# Minibinder mutants against an LTD domain-containing protein from Lysobacter bugurensis

Target sequence: MIFAAVLALASLSAHAAHPVTPSTTFVEFQPARIGTESKWKAVTFKNNTNAPIDLYGVSWDGPYDVDYNCDGAEPYVMQVNGTCTLYLQFEARTTEPLGLNTGIVGFRLSTGTIIIDAAGFIYTGKAKAGVDNLLSSLTSLGLPTATIDRLRPPLKTARYYLSDSYTSNDQKACPPLRTFIYRTEQEAIAGRMTDWEAVALEMQARAVLYGLRCSCS

Starting binder: MTPKERLIELLRRFAEEAREVLPREAPLLARILSGGDPDKSIQEAAVMMRYMLRKIRRTGDEDDPAVRRALEVAEEVREAQAEVFEEDMDARR

All structures and binding outcomes here were predictions from modelled interfaces, not measurements.

## Glu25→Val and Leu28→Ala

In the starting binder, the first lead, neither Glu25 nor Leu28 on helix 2 touched the target consistently. The mutant's modelled interface was far worse than the lead's. Ala28 met target Trp196 and Val25 found no partner, while the binder shifted and its Gln43 lost hydrogen bonds to target Gly103 and Asp117. The shift may have been the cost, but neither mutation could be singled out.

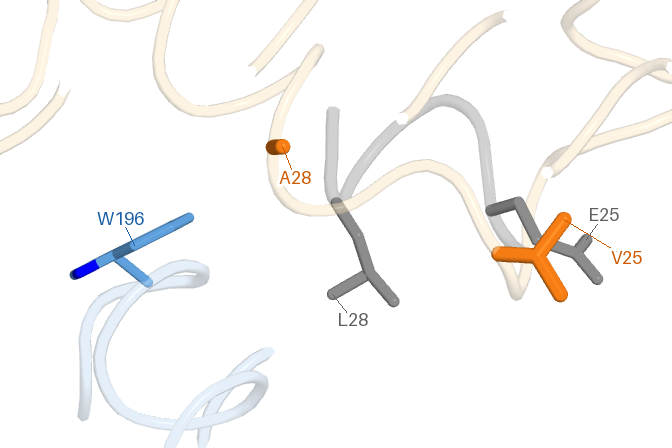
Leu28→Ala and Glu25→Val near target Trp196, with the old binder laid onto the new pose, old side chains gray, new ones orange and target residues blue. In every panel, a dashed line is a polar contact in that particular model; only those that persist from model to model count as bonds in the text.

## Arg24→Asp

Binder Arg24, on helix 2, only grazed target Gly191. In the prediction, the mutation left the binder no more or less sticky. Asp24 made no lasting contact, so the charge reversal probably had little to disturb.

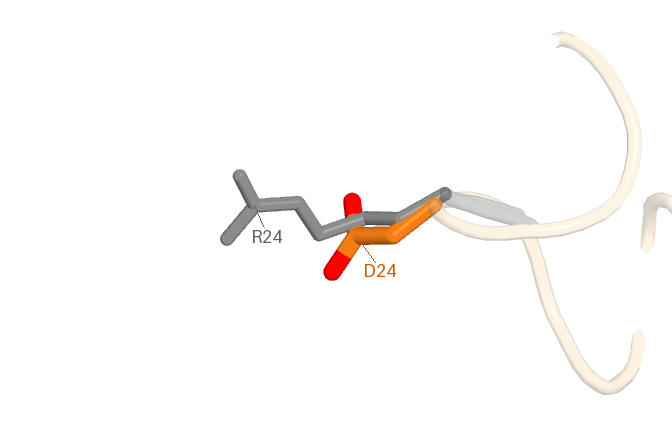
Arg24→Asp, with the old binder laid onto the new pose and no target residue near enough to draw.

## Glu25→Gln

This mutation removed the charge from binder Glu25, which had no regular partner. The mutant was predicted to bind about the same. Gln25 also stayed clear of the target, suggesting that neutralizing this position was not enough to matter.

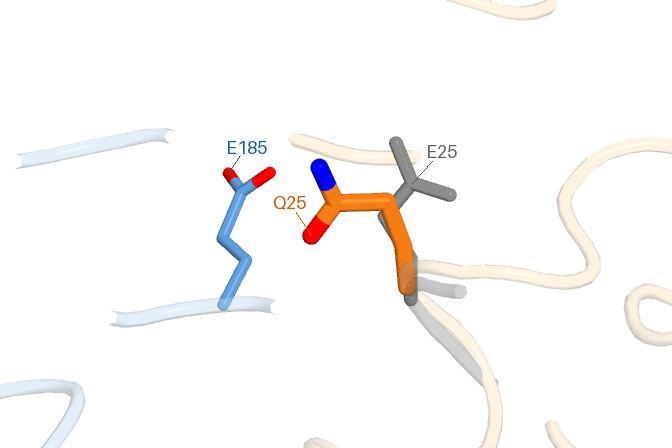
Glu25→Gln and target Glu185, with the old binder laid onto the new pose.

## Leu28→Met and Phe85→Tyr

Binder Leu28 had no stable contact, whereas Phe85 on helix 4 lay across target strand residues Ser59, Trp60, Ile104, Val105, Gly106 and Ile115. Per the model, the pair probably did not alter affinity. The pose moved and Met28 reached target Trp196. Tyr85 hydrogen-bonded to the target's Trp60 backbone but left Ile104 and Val105, so gains and losses may have cancelled.

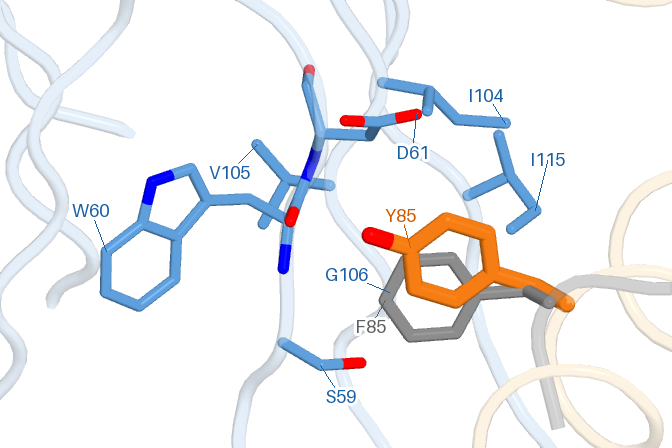
Phe85→Tyr with target Ser59, Trp60, Ile104, Gly106 and Ile115.

## Val47→Pro

Binder Val47, in helix 3, rested against target Phe26 and Thr102. With proline there, the binder ended up binding far worse in the prediction, and no reliable pose emerged. Proline lacks the backbone NH that a helix needs, so it probably distorted this central part of the binding face.

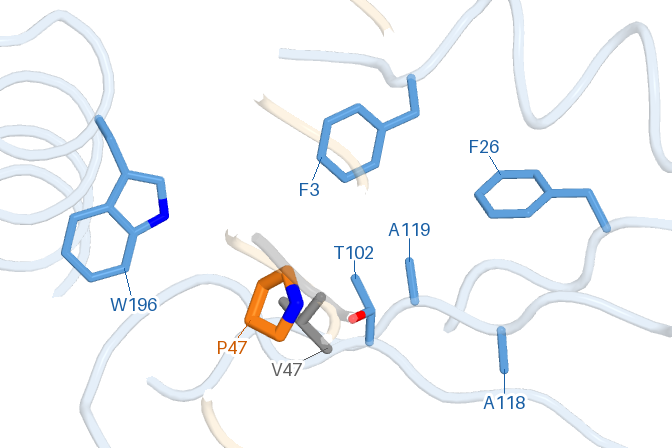
Val47→Pro with target Phe26, Thr102 and Trp196.

## Glu25→Tyr and Gln81→Trp

Binder Glu25 was unengaged, while Gln81 on helix 4 leaned on target Ile115 and hydrogen-bonded to Asp117. Predicted affinity declined steeply, and the model could not place the binder with confidence. A bulky tryptophan might not fit where glutamine made a close polar contact, though the tyrosine could also have contributed.

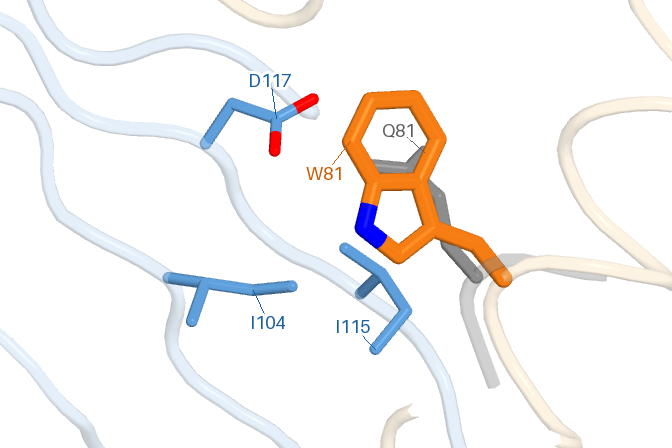
Gln81→Trp with target Ile104, Ile115 and Asp117, the mutant laid onto the earlier design's pose.

## Tyr51→Leu

Binder Tyr51, on helix 3, touched target Phe26, Glu28 and Trp196 and hydrogen-bonded to Glu28. The mutant's computed interface was far poorer than the current lead's. Leu51 still touched Phe26 and Glu28 but lost Trp196 and the hydrogen bond. The site appeared to need tyrosine's combination of a broad ring and a far-reaching hydroxyl.

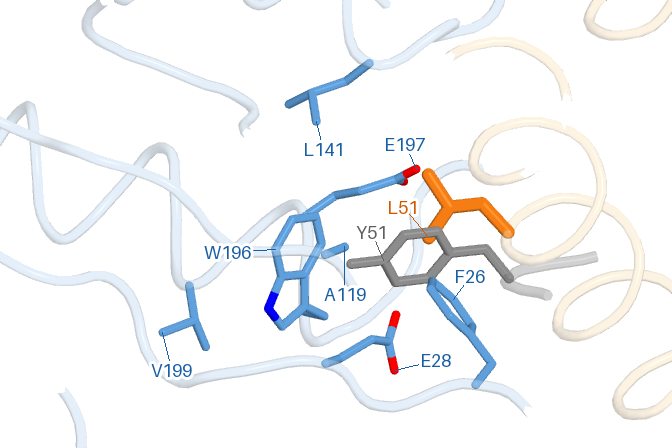
Tyr51→Leu with target Phe26, Glu28, Trp196 and Val199.

## Ala82→Val and Arg93→His

Binder Ala82 on helix 4 sat against target Ile115, and Arg93 at the binder's tail lay near the like-charged target Arg108. Together, the mutations left the modelled binder about as sticky as before. Val82 touched target Thr113 instead, and His93 made no contact. Any relief from repulsion may have been offset by binder Glu86 losing its salt bridge to Arg108.

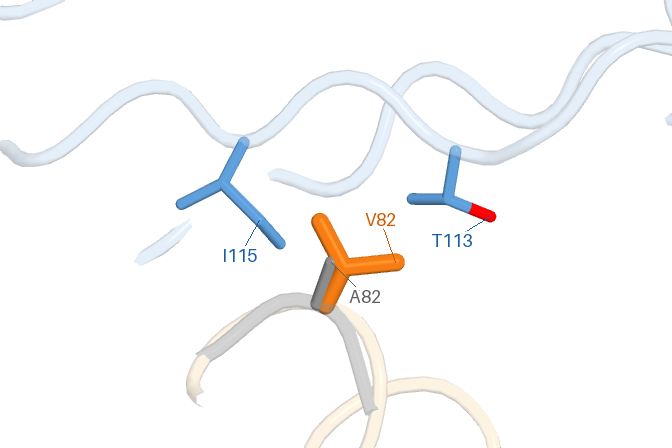
Ala82→Val with target Thr113 and Ile115, the old binder laid onto the new pose.

## Glu44→Gln

Binder Glu44, on helix 3, lay against target Leu100. The mutant was expected to bind about as well as the current lead. Gln44 merely brushed target Thr102, suggesting that neither the charge nor the Leu100 contact mattered much.

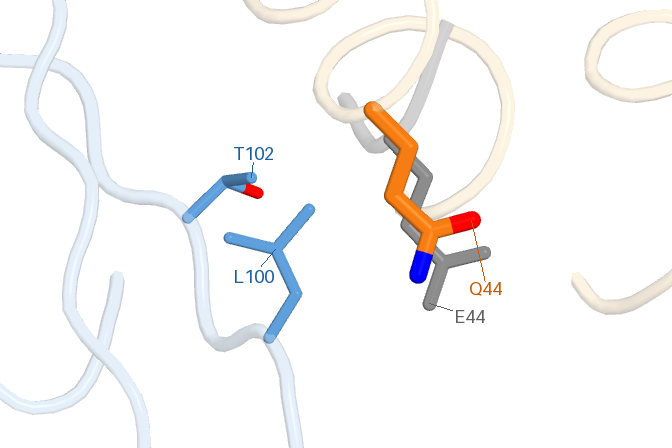
Glu44→Gln with target Leu100 and Thr102.

## Lys55→Arg and Arg57→Asp

Neither Lys55 nor Arg57, on binder helix 3, had a lasting target contact. According to the model, the pair probably raised affinity, and this mutant became the current lead. Arg55 formed a salt bridge with target Asp195 and hydrogen-bonded to the backbones of Ala188 and Ile189, while Asp57 touched nothing on the target. Arginine's guanidinium can serve several acceptors at once, a plausible explanation, although the mutations were never tested separately.

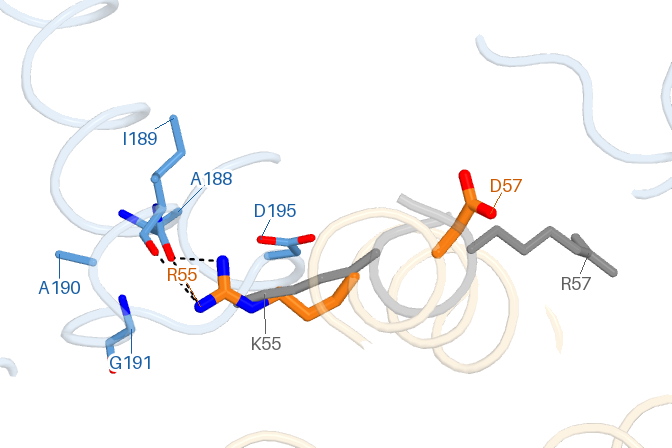
Lys55→Arg and Arg57→Asp with target Ala188, Ile189 and Asp195.

## Val47→Leu and Arg54→Ser

On binder helix 3, Val47 contacted target Phe26 and Thr102, and Arg54 formed a salt bridge with Glu28. The mutant ended up with far weaker predicted binding. Leu47 kept Phe26 but traded Thr102 for Leu100, and Ser54 lost touch with the target. The pose shifted, pulling binder Gln43 from target Gly103, Ile104 and Asp117. Extra bulk, the missing salt bridge or both could have been responsible.

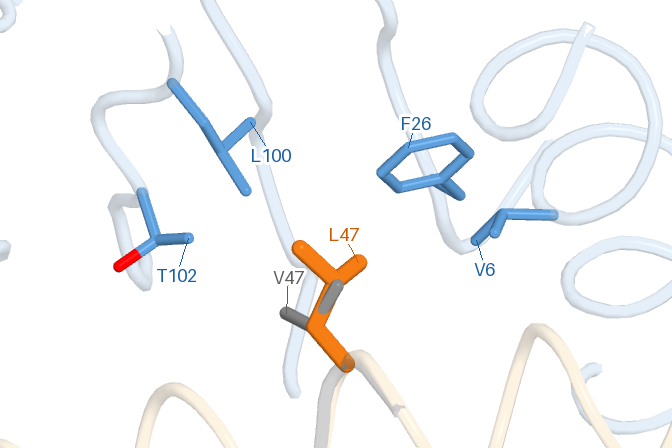
Val47→Leu with target Phe26, Leu100 and Thr102, the old binder laid onto the new pose.

## Arg50→Thr and Ala82→Gly

Binder Arg50 on helix 3 hydrogen-bonded to target Thr25 and lay along Phe26 and Asp117, while Ala82 touched Thr113 and Ile115. Computed affinity fell sharply. Thr50 retained only Phe26, Gly82 scarcely reached Ile115, and binder Gln43 lost its hydrogen bonds to target Gly103 and Asp117. Both smaller residues gave up contact, and glycine may also have loosened helix 4.

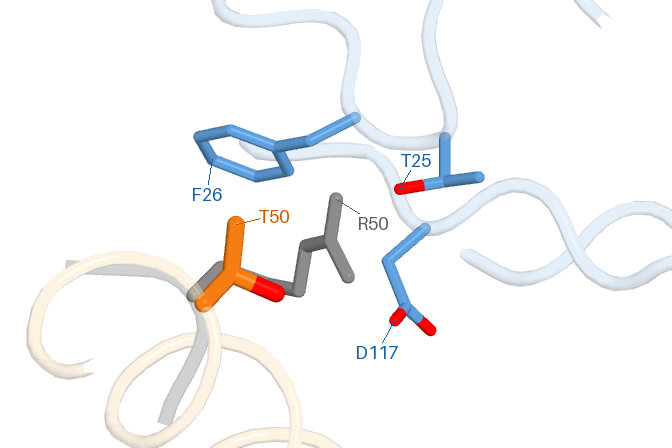
Arg50→Thr with target Thr25, Phe26 and Asp117.

## Tyr51→Glu and Arg78→Ile

In the current lead, Tyr51 touched target Phe26, Glu28, Trp196 and Val199 and hydrogen-bonded to Glu28, while Arg78 on helix 4 hydrogen-bonded to target Thr25. The mutant's modelled interface was worse than the lead's. In a shifted pose, Glu51 kept only Phe26 and put a negative charge near Glu28, and Ile78 just skimmed target Ile115. Repulsion and lost ring packing were likely costs, inseparable from the loss of Arg78.

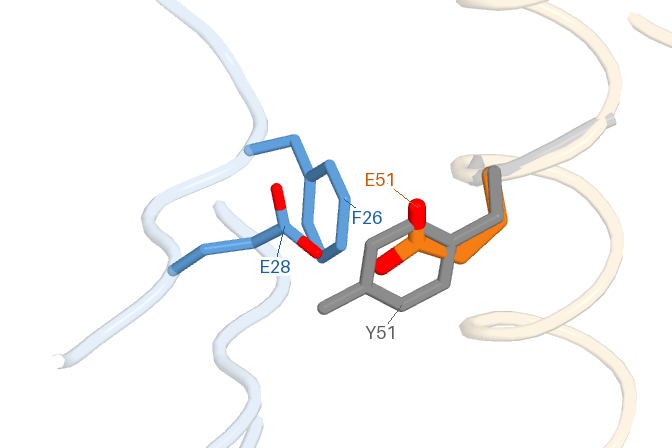
Tyr51→Glu with target Phe26 and Glu28, the old binder laid onto the new pose.

## Tyr51→Gln

Here a neutral amide replaced binder Tyr51, which spanned target Phe26, Glu28, Trp196 and Val199. The mutation made the binder less sticky in the model. Gln51 preserved the Phe26 contact and the Glu28 hydrogen bond but lost Trp196 and Val199. The pose moved, and binder helix 2 lost contacts with target Arg192, Thr194 and Trp196. The hydrogen bond apparently could not substitute for the ring.

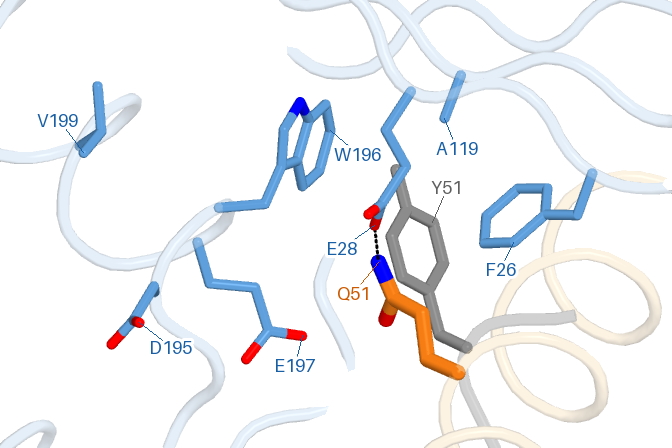
Tyr51→Gln with target Phe26, Glu28, Trp196 and Val199.

## Phe85→Met

Binder Phe85 covered the target's strand surface around Ser59, Trp60, Ile104 to Gly106, and Ile115. The mutant was predicted to bind about equally well. Met85 retained Ser59, Ile104 and Ile115, so a large, flexible hydrophobic side chain seemed sufficient. Elsewhere, binder Lys40 gained a salt bridge to target Glu96, while binder Glu86 and Arg92 lost theirs.

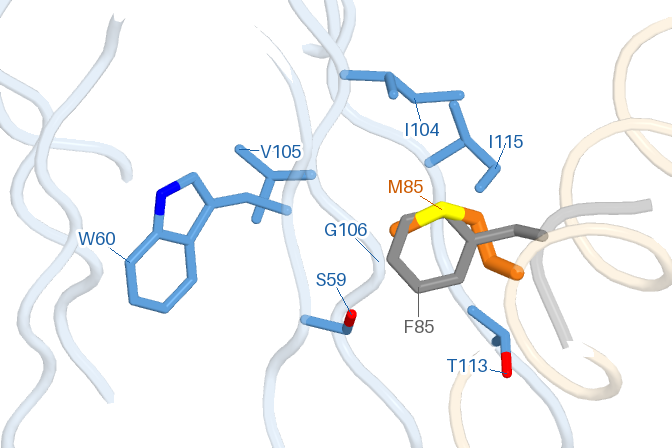
Phe85→Met with target Ser59, Trp60, Ile104 and Ile115.

## Tyr51→His and Glu79→His

Binder Tyr51 linked target Glu28 to the hydrophobic Phe26, Trp196 and Val199, whereas Glu79 on helix 4 had no regular partner. By the model's estimate, the pair probably lowered affinity. His51 kept Phe26, Trp196 and the Glu28 hydrogen bond but missed Val199, and His79 made no contact. The smaller, more polar ring may have filled the site less well, though an indirect effect of His79 remained possible.

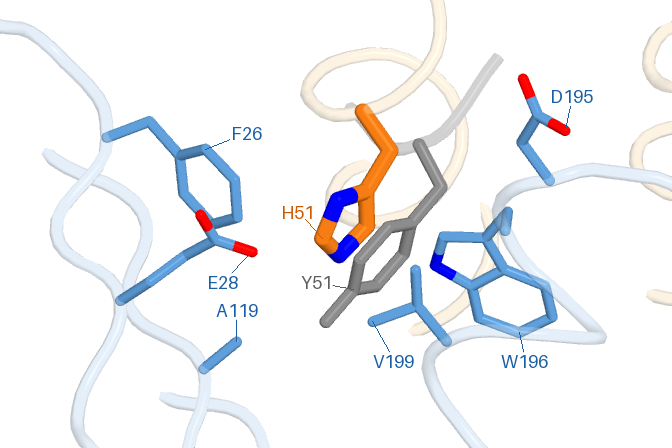
Tyr51→His with target Phe26, Glu28, Trp196 and Val199.

## Glu25→Asn

In the current lead, binder Glu25 rested on target Thr194. With asparagine, the binder ended up with better predicted binding, and the mutant became the lead. Asn25 kept Thr194 and hydrogen-bonded to both the backbone and side chain of target Asp195, while binder Leu28 gained contact with Trp196. A short, neutral amide probably suited this acidic neighbor better than glutamate. Glutamine had made no difference earlier, but it was longer and was tried before helix 2 had settled against Thr194.

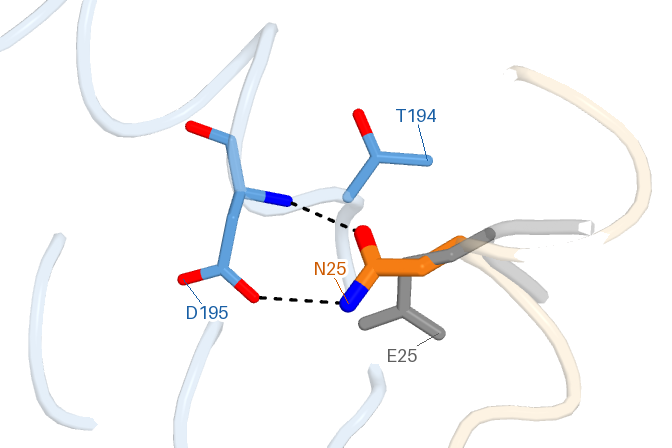
Glu25→Asn with target Thr194 and Asp195.

## The final design

The best design carried Glu25→Asn, Lys55→Arg and Arg57→Asp. It had a confidently modelled interface and was predicted to bind far better than the starting binder.

Final sequence: MTPKERLIELLRRFAEEAREVLPRNAPLLARILSGGDPDKSIQEAAVMMRYMLRRIDRTGDEDDPAVRRALEVAEEVREAQAEVFEEDMDARR

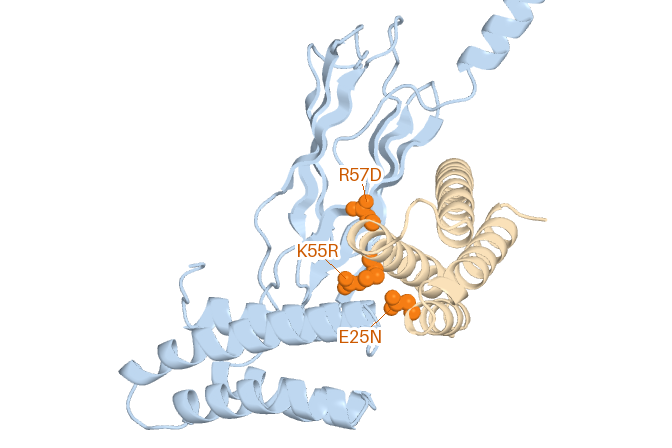
The whole final complex, with the target pale blue, the binder pale orange and side chains that differ from the start as orange spheres.

## What the predictions favored

At the center, the predictions favored binder Tyr51, with its ring against target Phe26, Trp196 and Val199 and a hydrogen bond to Glu28. Every mutant that replaced it fared worse. Around it, the best design kept a compact hydrophobic Val47, a long Arg50 reaching target Thr25 and Asp117, Arg54 paired with target Glu28, and a polar Gln43 bonded to the target's Gly103 backbone.

The predicted gains came around target Asp195, where hydrogen-bond donors were favored: a short, neutral Asn25 and a positive Arg55, the latter introduced together with Asp57. On binder helix 4, Gln81 supplied an amide for target Asp117, and position 85 accepted phenylalanine, methionine or tyrosine against the target's strands. Binder positions 44 and 93 appeared tolerant.

The predictions argued against proline at binder position 47 and smaller or acidic residues at 51. On the less certain evidence of paired mutations, they also disfavored added bulk at 47 or 81, shortening Arg50 or Arg54, alanine at 28 and glycine at 82.